The target was an antibiotic biosynthesis monooxygenase from Acetobacteraceae, or possibly one domain of it: MMSEPVYLTAIIEVAPQHADQADRAMQDCIAHSRKEKACQRYFIYRDLEKPGRFVANEIWASSEGLDAHSASPHFQALIATLKTLSAKIEIMKVSPIEPQA

The starting binder was a nanobody, numbered here sequentially along its chain: QVQLVETGGGLVQPGGSLRLSCTASGFTFSSFAMTWYRQAPGKQRELVAVISSSGGYTNYTDSVRGRFTISRDNTKNMVYLQMNSLKPEDTAVYYCNVFPEPSWGQGTQVTVSS

Predicted starting complex, target first:
Amino acid sequence: MMSEPVYLTAIIEVAPQHADQADRAMQDCIAHSRKEKACQRYFIYRDLEKPGRFVANEIWASSEGLDAHSASPHFQALIATLKTLSAKIEIMKVSPIEPQA
Amino acid sequence: QVQLVETGGGLVQPGGSLRLSCTASGFTFSSFAMTWYRQAPGKQRELVAVISSSGGYTNYTDSVRGRFTISRDNTKNMVYLQMNSLKPEDTAVYYCNVFPEPSWGQGTQVTVSS
Repeated sequence: MMSEPVYLTAIIEVAPQHADQADRAMQDCIAHSRKEKACQRYFIYRDLEKPGRFVANEIWASSEGLDAHSASPHFQALIATLKTLSAKIEIMKVSPIEPQA
Repeated sequence: QVQLVETGGGLVQPGGSLRLSCTASGFTFSSFAMTWYRQAPGKQRELVAVISSSGGYTNYTDSVRGRFTISRDNTKNMVYLQMNSLKPEDTAVYYCNVFPEPSWGQGTQVTVSS
């Protein structure tokens, strides 16, 4: 049915002078996103070699759960901030590579 | 290339209604939430409304909740904003946008004045 997990990776890039502002907005979004029942994983990392670049790593229990997240106030607050910072965003739906038995 | 074209703005009296439309192309429309933003003179752009990719989830900024309704037609790649009970403070240029796209369209001007 429609309950397959959805794996996302996003690359988010702002000018280096905006990195701390982006980080602060991400902190609130991370905290609220992890409380959503469909959220199985929600982490955002700073790229240690490229200031202003972030990587988000997310797992959602279903496509419906991700759909609800996309309209949530905490996600929209983060997106609004990122747009004022002229962020560049690339999103990839991905699947895990499993080790061989 | 992403293109977002806003239409439907105009001059309306307080208490009136307008319906804005957004035609989207250059991406898989049904895969993304869509938003309306507005920018009043001398102000920053602000979020107005969001609709999830399926259309099943919506949210609104407090000042428009109960007066504005966002909707979408995934078969036509269109997003709409029905604006009722318009107030002078709703005067702004209205923009539709998609989460990953950094650029903005031309917008459509809404002016609420007697």

The site was a largely helical stretch of the target from Glu64 to Lys83, together with the strand residues Ile89 and Ile91. The nanobody's second binding loop, CDR2, faced the acidic end around Glu64 and Asp67, while its third, CDR3, met Lys83 and the nonpolar side chains nearby. All structures and outcomes were computed, and none was confirmed by experiment.

Each trial was built on and compared with the parent, the best design up to that point. Below, replaced residues belong to the nanobody and their contact partners to the target.

## Trial 1: positions 99, 100 and 101

CDR3 received aspartate in place of Phe99, phenylalanine in place of Pro100 and serine in place of Glu101. Phe99 had rested against the target's Phe75, Ile79, Ile89 and Ile91, Pro100 had grazed Ile89, and the backbone at 99 and 101 had hydrogen-bonded to Lys83.

Predicted affinity rose, and this design became the parent. Asp99 kept Phe75 and Ile79 and gained a hydrogen bond to Gln76, Phe100 took over Ile89, and the backbone bonds survived. The loop may have benefited from adding a polar contact while still covering much of the nonpolar patch, though no replacement was tested alone.

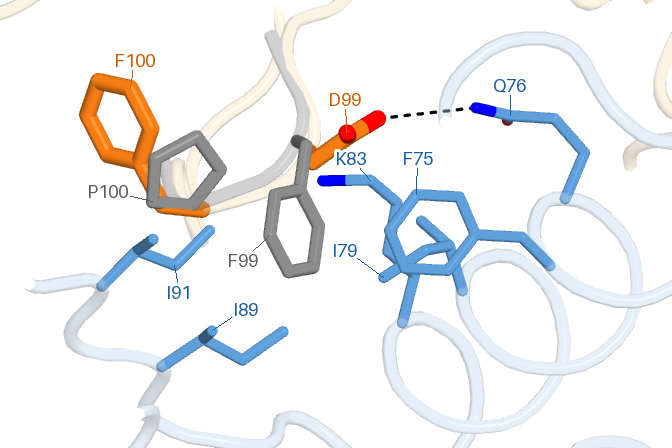
Aspartate in place of Phe99 and phenylalanine in place of Pro100 near the target's Gln76, Ile79 and Ile89, with old side chains gray, new ones orange and target residues blue. Here and below, any dashes link polar atoms that lie close in one sampled model; a bond that most other predictions lack is treated as absent in the text.

## Trial 2: positions 50 and 98

Tyrosine in place of Val50 was paired with tryptophan in place of Val98. The first valine had lain against Ala71 and Gln76, and the second had bonded to Lys83 through its backbone.

The variant scored far below the parent. It could not be placed reliably on the target, perhaps because one or both rings needed more room than a valine had left.

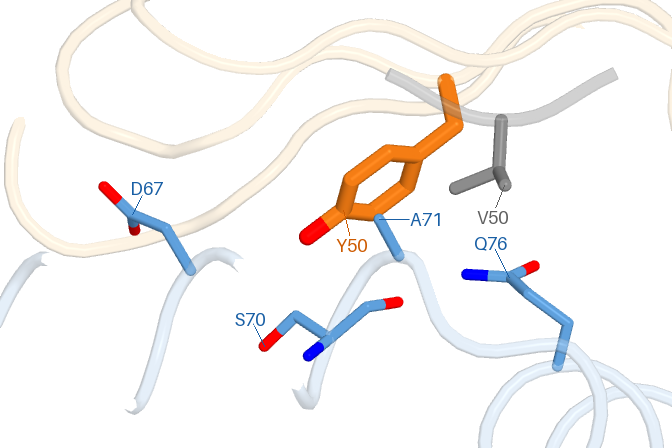
Tyrosine in place of Val50, with the target's Ala71 and Gln76.

## Trial 3: positions 54 and 100

This trial put aspartate in place of Ser54, which had bonded to Asp67 through both side chain and backbone, and glycine in place of Phe100, which had covered Ile89.

A large predicted loss followed, and the binding arrangement was uncertain. Aspartate could have repelled the target's Asp67, while glycine offered no side chain to Ile89.

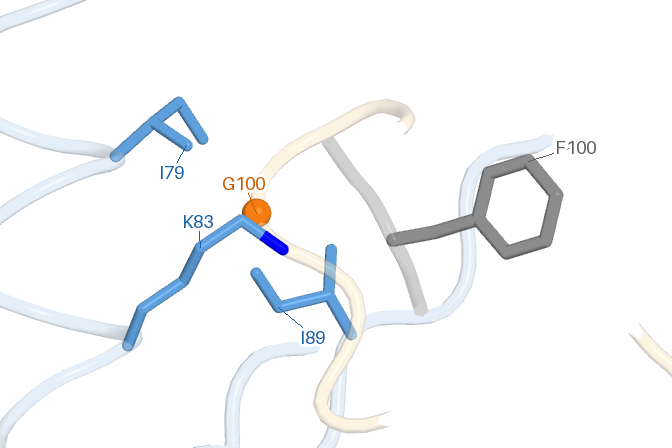
Glycine in place of Phe100, overlaid on the parent's pose near the target's Lys83 and Ile89.

## Trial 4: positions 52 and 101

The replacements were histidine in place of Ser52 and glycine in place of Ser101. Ser52 had sat against Asp67 and hydrogen-bonded to it, and Ser101 had bonded to Lys83 through its backbone.

Predicted affinity fell sharply, with no dependable model of the complex. Histidine may have been too bulky for the serine's niche, or glycine may have loosened CDR3.

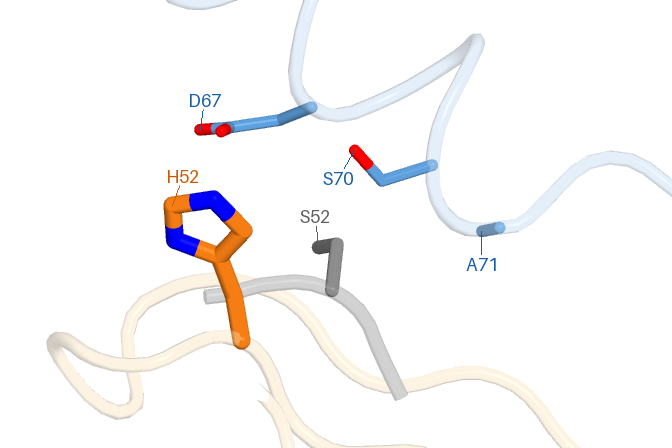
Histidine in place of Ser52, beside the target's Asp67, Ser70 and Ala71.

## Trial 5: positions 33 and 57

Serine in place of Ala33, a CDR1 residue touching Ser70, accompanied lysine in place of Tyr57. The tyrosine had hydrogen-bonded to Glu64 and lain across Glu64, Asp67 and Ala68.

Predicted affinity was much lower. Ser33 added a hydrogen bond to Ser70, but Lys57 kept only Ala68 and formed no salt bridge with either acid. A positive charge was apparently a poor substitute for the broad ring and its hydroxyl.

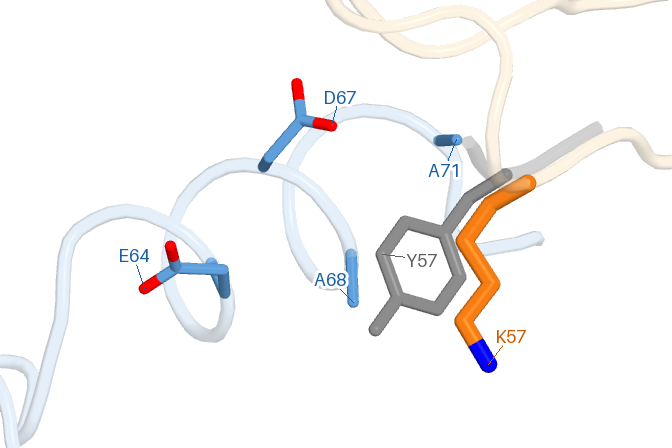
Lysine in place of Tyr57, with the target's Glu64, Asp67 and Ala68.

## Trial 6: positions 59 and 97

Here the nanobody carried serine in place of Asn59 and glutamate in place of Asn97. Asn59 had bonded to the backbone of Ala71 and touched Pro73, while Asn97 had lain against Lys83 and bonded to it.

The result was a steep predicted loss, and the pose was unresolved. Serine may have been too short to reach Ala71, and any attraction between glutamate and Lys83 did not rescue the pair.

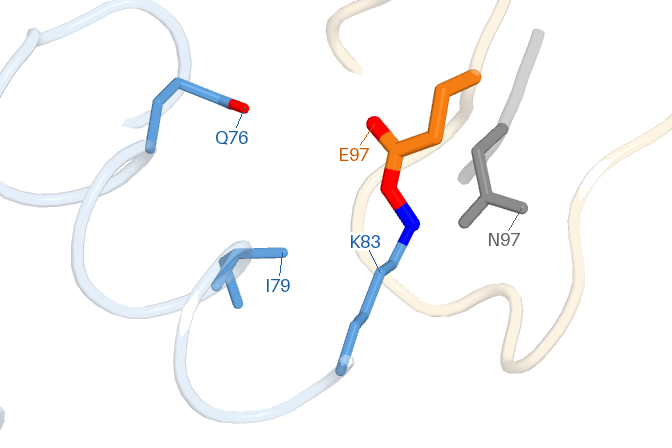
Glutamate in place of Asn97, near the target's Ile79 and Lys83.

## Trial 7: positions 52 and 57

CDR2 took arginine in place of Ser52 and aspartate in place of Tyr57, the hydrogen-bond partners of Asp67 and Glu64 respectively.

This design scored well below the parent and had no trustworthy pose. Although arginine complements Asp67 in charge, its length could have crowded the site, and Asp57 would have brought a negative charge toward an acidic surface.

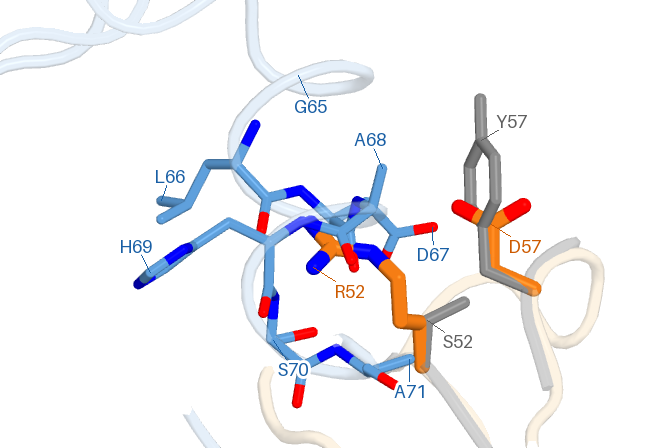
Arginine in place of Ser52 and aspartate in place of Tyr57, superimposed on the parent's pose near the target's Asp67, Ala68 and Ala71.

## Trial 8: positions 33, 101 and 102

Valine in place of Ala33 came with alanine in place of Ser101 and asparagine in place of Pro102. The old residues had, in order, touched Ser70, made a backbone bond to Lys83 and brushed Ala87.

Predicted affinity fell a long way. Yet Val33 still touched Ser70, Ala101 kept the backbone bond, and Asn102 lightly met Ser86, Ala87 and Lys88. The contacts did not explain the loss.

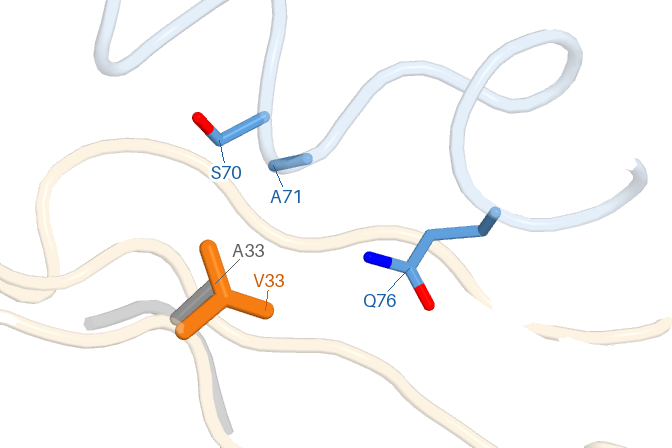
Valine in place of Ala33, near the target's Ser70 and Ala71.

## Trial 9: positions 52, 54 and 57

This variant combined valine in place of Ser52, glycine in place of Ser54 and tryptophan in place of Tyr57. Both serines had bonded to Asp67, and the tyrosine to Glu64.

Its predicted affinity was far lower, and its position on the target was in doubt. All three hydroxyl groups were gone, which plausibly left the target's acids short of partners.

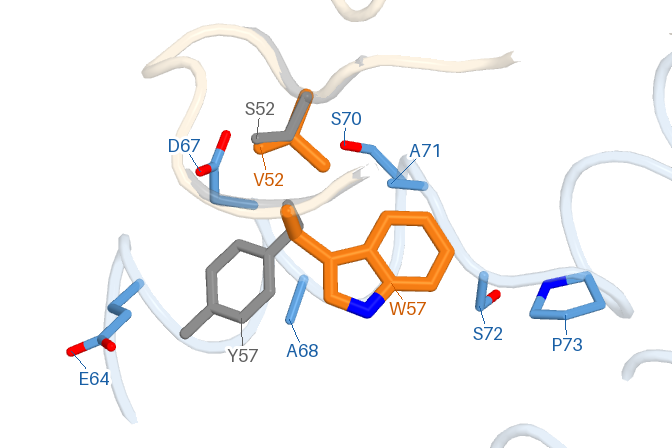
Tryptophan in place of Tyr57 and valine in place of Ser52, laid over the parent's pose by the target's Glu64, Asp67 and Ala68.

## Trial 10: positions 50 and 54

Isoleucine in place of Val50, which had touched Ala71 and Gln76, was tried with asparagine in place of Ser54, a partner of Asp67.

The predicted loss was large. Ile50 kept the valine's contacts and Asn54 bonded to Asp67 through its side chain, but the backbone bond at 54 vanished, as did a contact between the nanobody's Tyr37 and the target's Ala80. Slightly larger side chains may have been enough to shift a close fit.

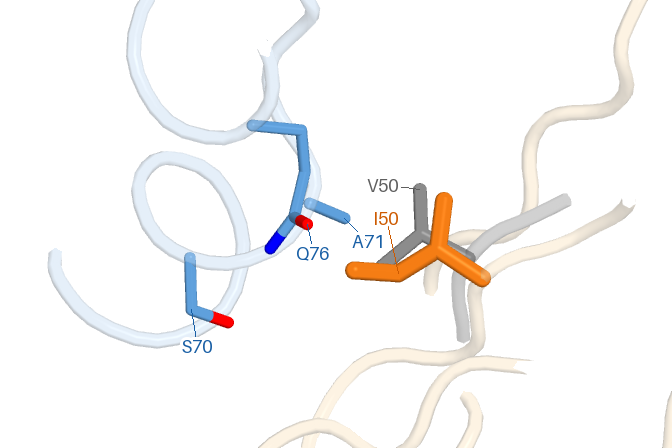
Isoleucine in place of Val50, with the target's Ala71 and Gln76.

## Trial 11: positions 54, 97 and 102

Aspartate in place of Ser54 was joined by threonine in place of Asn97 and isoleucine in place of Pro102. Ser54 had bonded to Asp67 and Asn97 to Lys83, while Pro102 had only skimmed Ala87.

Predicted affinity fell markedly, and no credible pose emerged. Repulsion between Asp54 and the target's Asp67 was again possible, but could not be separated from the CDR3 changes.

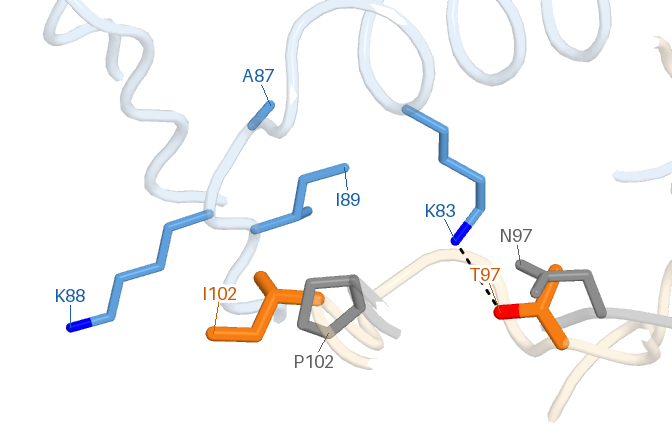
Isoleucine in place of Pro102 and threonine in place of Asn97, near the target's Lys83 and Ala87.

## Trial 12: positions 54 and 97

Methionine in place of Ser54 and lysine in place of Asn97 altered the residues bonded to Asp67 and Lys83 respectively.

The pair scored far below the parent and left the complex poorly defined. Methionine had no hydroxyl for Asp67, and Lys97 may have repelled the target's Lys83.

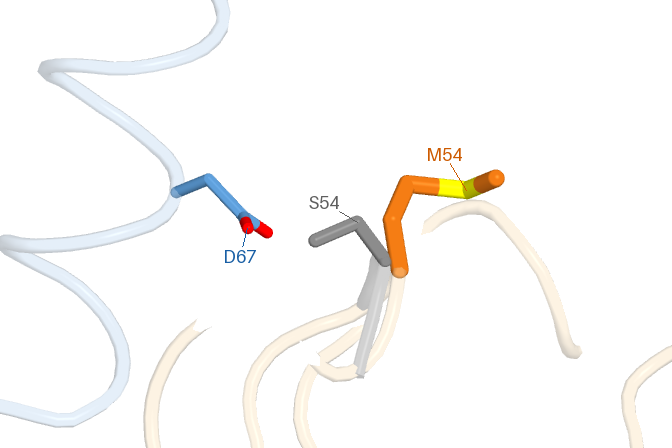
Methionine in place of Ser54, overlaid on the parent's pose beside the target's Asp67.

## Trial 13: positions 99 and 101

CDR3 was given valine in place of Asp99 and tryptophan in place of Ser101. Asp99 had touched Phe75 and Ile79 and bonded to Gln76, and both residues had made backbone bonds to Lys83.

The outcome was a predicted gain, and the variant became the parent. Val99 gave up Phe75 and Gln76 but nestled against Ile79, Ile89 and Ile91, while the nanobody's Phe100 left Ile89. The backbone bonds held, and Trp101 showed no new contact. A compact nonpolar side chain probably suited the isoleucine cluster, although the tryptophan may also have contributed.

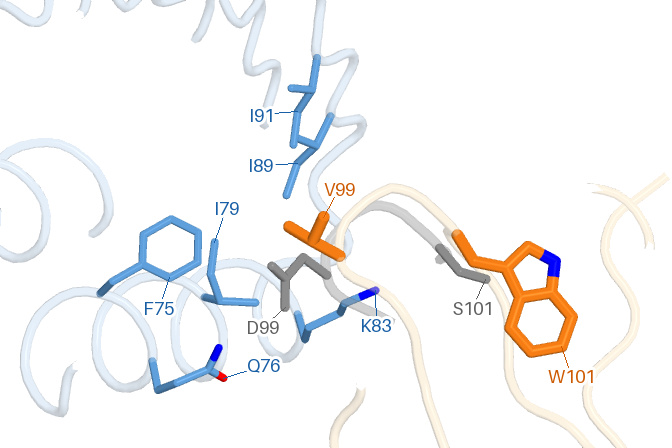
Valine in place of Asp99 and tryptophan in place of Ser101, with the target's Ile79, Lys83, Ile89 and Ile91.

## Trial 14: positions 33, 54 and 57

The new parent received valine in place of Ala33, valine in place of Ser54 and phenylalanine in place of Tyr57. Ala33 had been in only faint contact with Ser70, while Ser54 had bonded to Asp67 and Tyr57 to Glu64.

Predicted affinity was considerably lower. Val33 pressed closer to Ser70, but Val54 scarcely reached Asp67, Phe57 kept only Ala68, and the nanobody's Asn59 lost Ala71 and Pro73. Removing the hydroxyls seemed to have loosened CDR2 beyond the replaced positions.

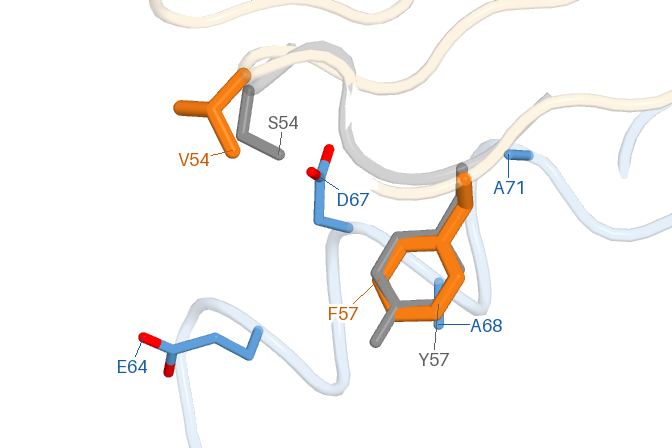
Phenylalanine in place of Tyr57 and valine in place of Ser54, near the target's Glu64, Asp67 and Ala68.

## Trial 15: positions 35, 50 and 97

This trial used alanine in place of Thr35, isoleucine in place of Val50 and tyrosine in place of Asn97. Thr35 had grazed Gln76, Val50 had rested on Ala71 and Gln76, and Asn97 had bonded to Lys83.

There was a heavy predicted loss, with no reliable pose. Added bulk at 50 or 97 may have hindered a close approach to the target.

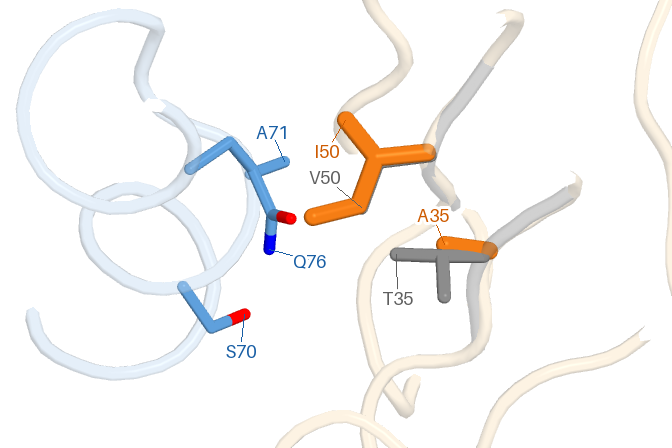
Isoleucine in place of Val50 and alanine in place of Thr35, set on the parent's pose near the target's Ala71 and Gln76.

## Trial 16: positions 52, 53 and 57

Glycine in place of Ser52 and tyrosine in place of Ser53 changed residues bonded to Asp67, and glutamate in place of Tyr57 changed the partner of Glu64.

The design scored far below the parent. Tyr53 bonded to Ser63 and Asp67 and lay against Leu66, and the nanobody's Ala33 settled onto Ser70. However, Gly52 made only glancing contacts, and Glu57 lost Glu64 while sitting against Asp67 and Ala68. The missing bonds and neighboring negative charges likely outweighed the additions.

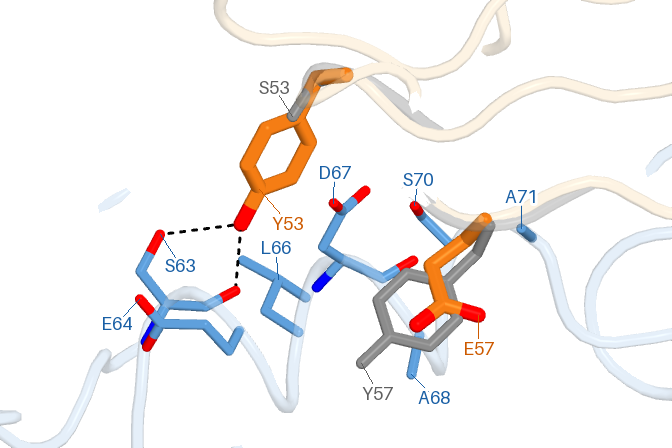
Glutamate in place of Tyr57 and tyrosine in place of Ser53, with the target's Ser63, Glu64, Leu66 and Asp67.

## Trial 17: positions 53, 97 and 99

The replacements were glutamate in place of Ser53, aspartate in place of Asn97 and serine in place of Val99. Ser53 had bonded to Asp67, Asn97 to Lys83, and Val99 had occupied the isoleucine cluster.

Predicted affinity fell, though less steeply than in the other losses. Glu53 formed a salt bridge with Lys93 but sat near the like-charged Asp67, and Asp97 formed one with Lys83. Ser99 kept only Ile79. Elsewhere on the nanobody, Ala33 met Ser70 and Phe100 regained Ile89, but Asn59 lost Ala71 and Pro73. The salt bridges apparently could not offset the repulsion and lost contacts.

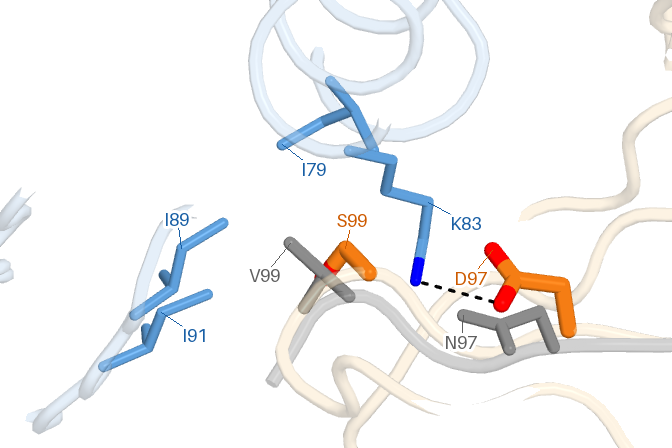
Serine in place of Val99 and aspartate in place of Asn97, near the target's Ile79, Lys83, Ile89 and Ile91.

## Trial 18: positions 50, 54 and 57

CDR2 carried serine in place of Val50, phenylalanine in place of Ser54 and threonine in place of Tyr57. Val50 had touched Ala71 and Gln76, Ser54 had bonded to Asp67, and Tyr57 to Glu64.

Predicted affinity was far lower. Ser50 bonded to the backbone of Ala71, which the nanobody's Asn59 released, and its Thr35 and Ala33 engaged Gln76 and Ser70 respectively. Phe54 lay against Glu64 and Asp67, keeping only the backbone bond, while Thr57 touched Ala68 and Ala71. The new contacts probably could not replace side-chain bonds to the two acids.

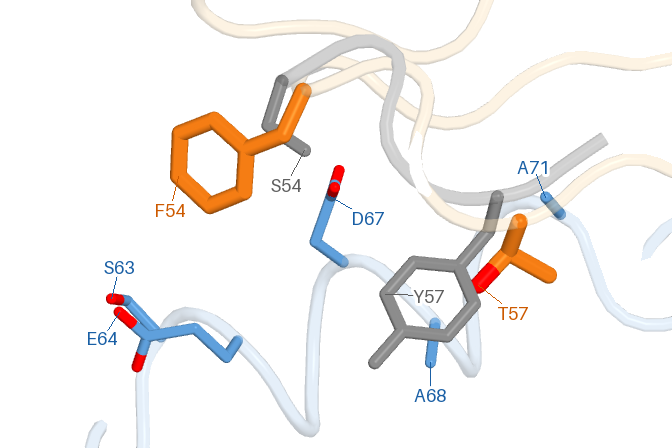
Threonine in place of Tyr57 and phenylalanine in place of Ser54, with the target's Glu64, Asp67, Ala68 and Ala71.

## The resulting design

The best design overall came from trial 13 and carried Val99, Phe100 and Trp101. It scored far above the start, with a confidently predicted interface: QVQLVETGGGLVQPGGSLRLSCTASGFTFSSFAMTWYRQAPGKQRELVAVISSSGGYTNYTDSVRGRFTISRDNTKNMVYLQMNSLKPEDTAVYYCNVVFWPSWGQGTQVTVSS

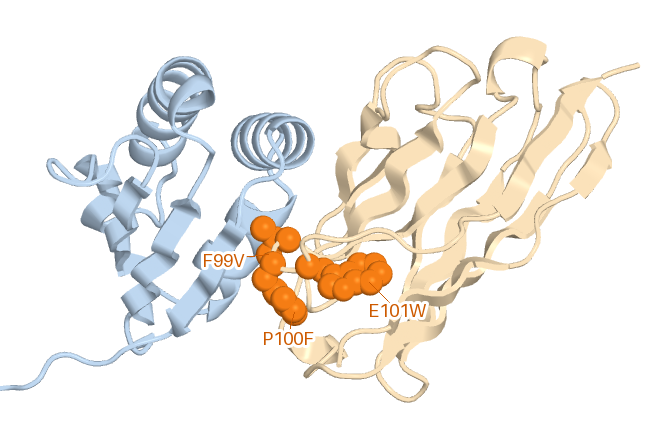
The whole final complex, with the target pale blue, the nanobody pale orange and side chains that differ from the start as orange spheres.

Because replacements always came in groups, preferences at single positions remained inferences. At the acidic end, the predictions favored neutral hydrogen-bond donors on the nanobody: serines at 52, 53 and 54 around the target's Asp67, and Tyr57 reaching Glu64. In the middle, they favored a compact Val50 against Ala71 and Gln76, with Asn59 bonded to the backbone of Ala71 and the framework's Tyr37 and Leu47 resting on Ala80 and Gln76.

The target's Lys83 was best served by the nanobody's Asn97, the backbone at 98, 99 and 101, and contact with Trp104. Both predicted gains came from positions 99 to 101, where the favored combination set a small nonpolar side chain at 99 among Ile79, Ile89 and Ile91. The predictions argued against stripping hydroxyls from CDR2, placing acids near Asp67, enlarging positions 50 and 52, and trading established hydrogen bonds for charges that merely looked complementary.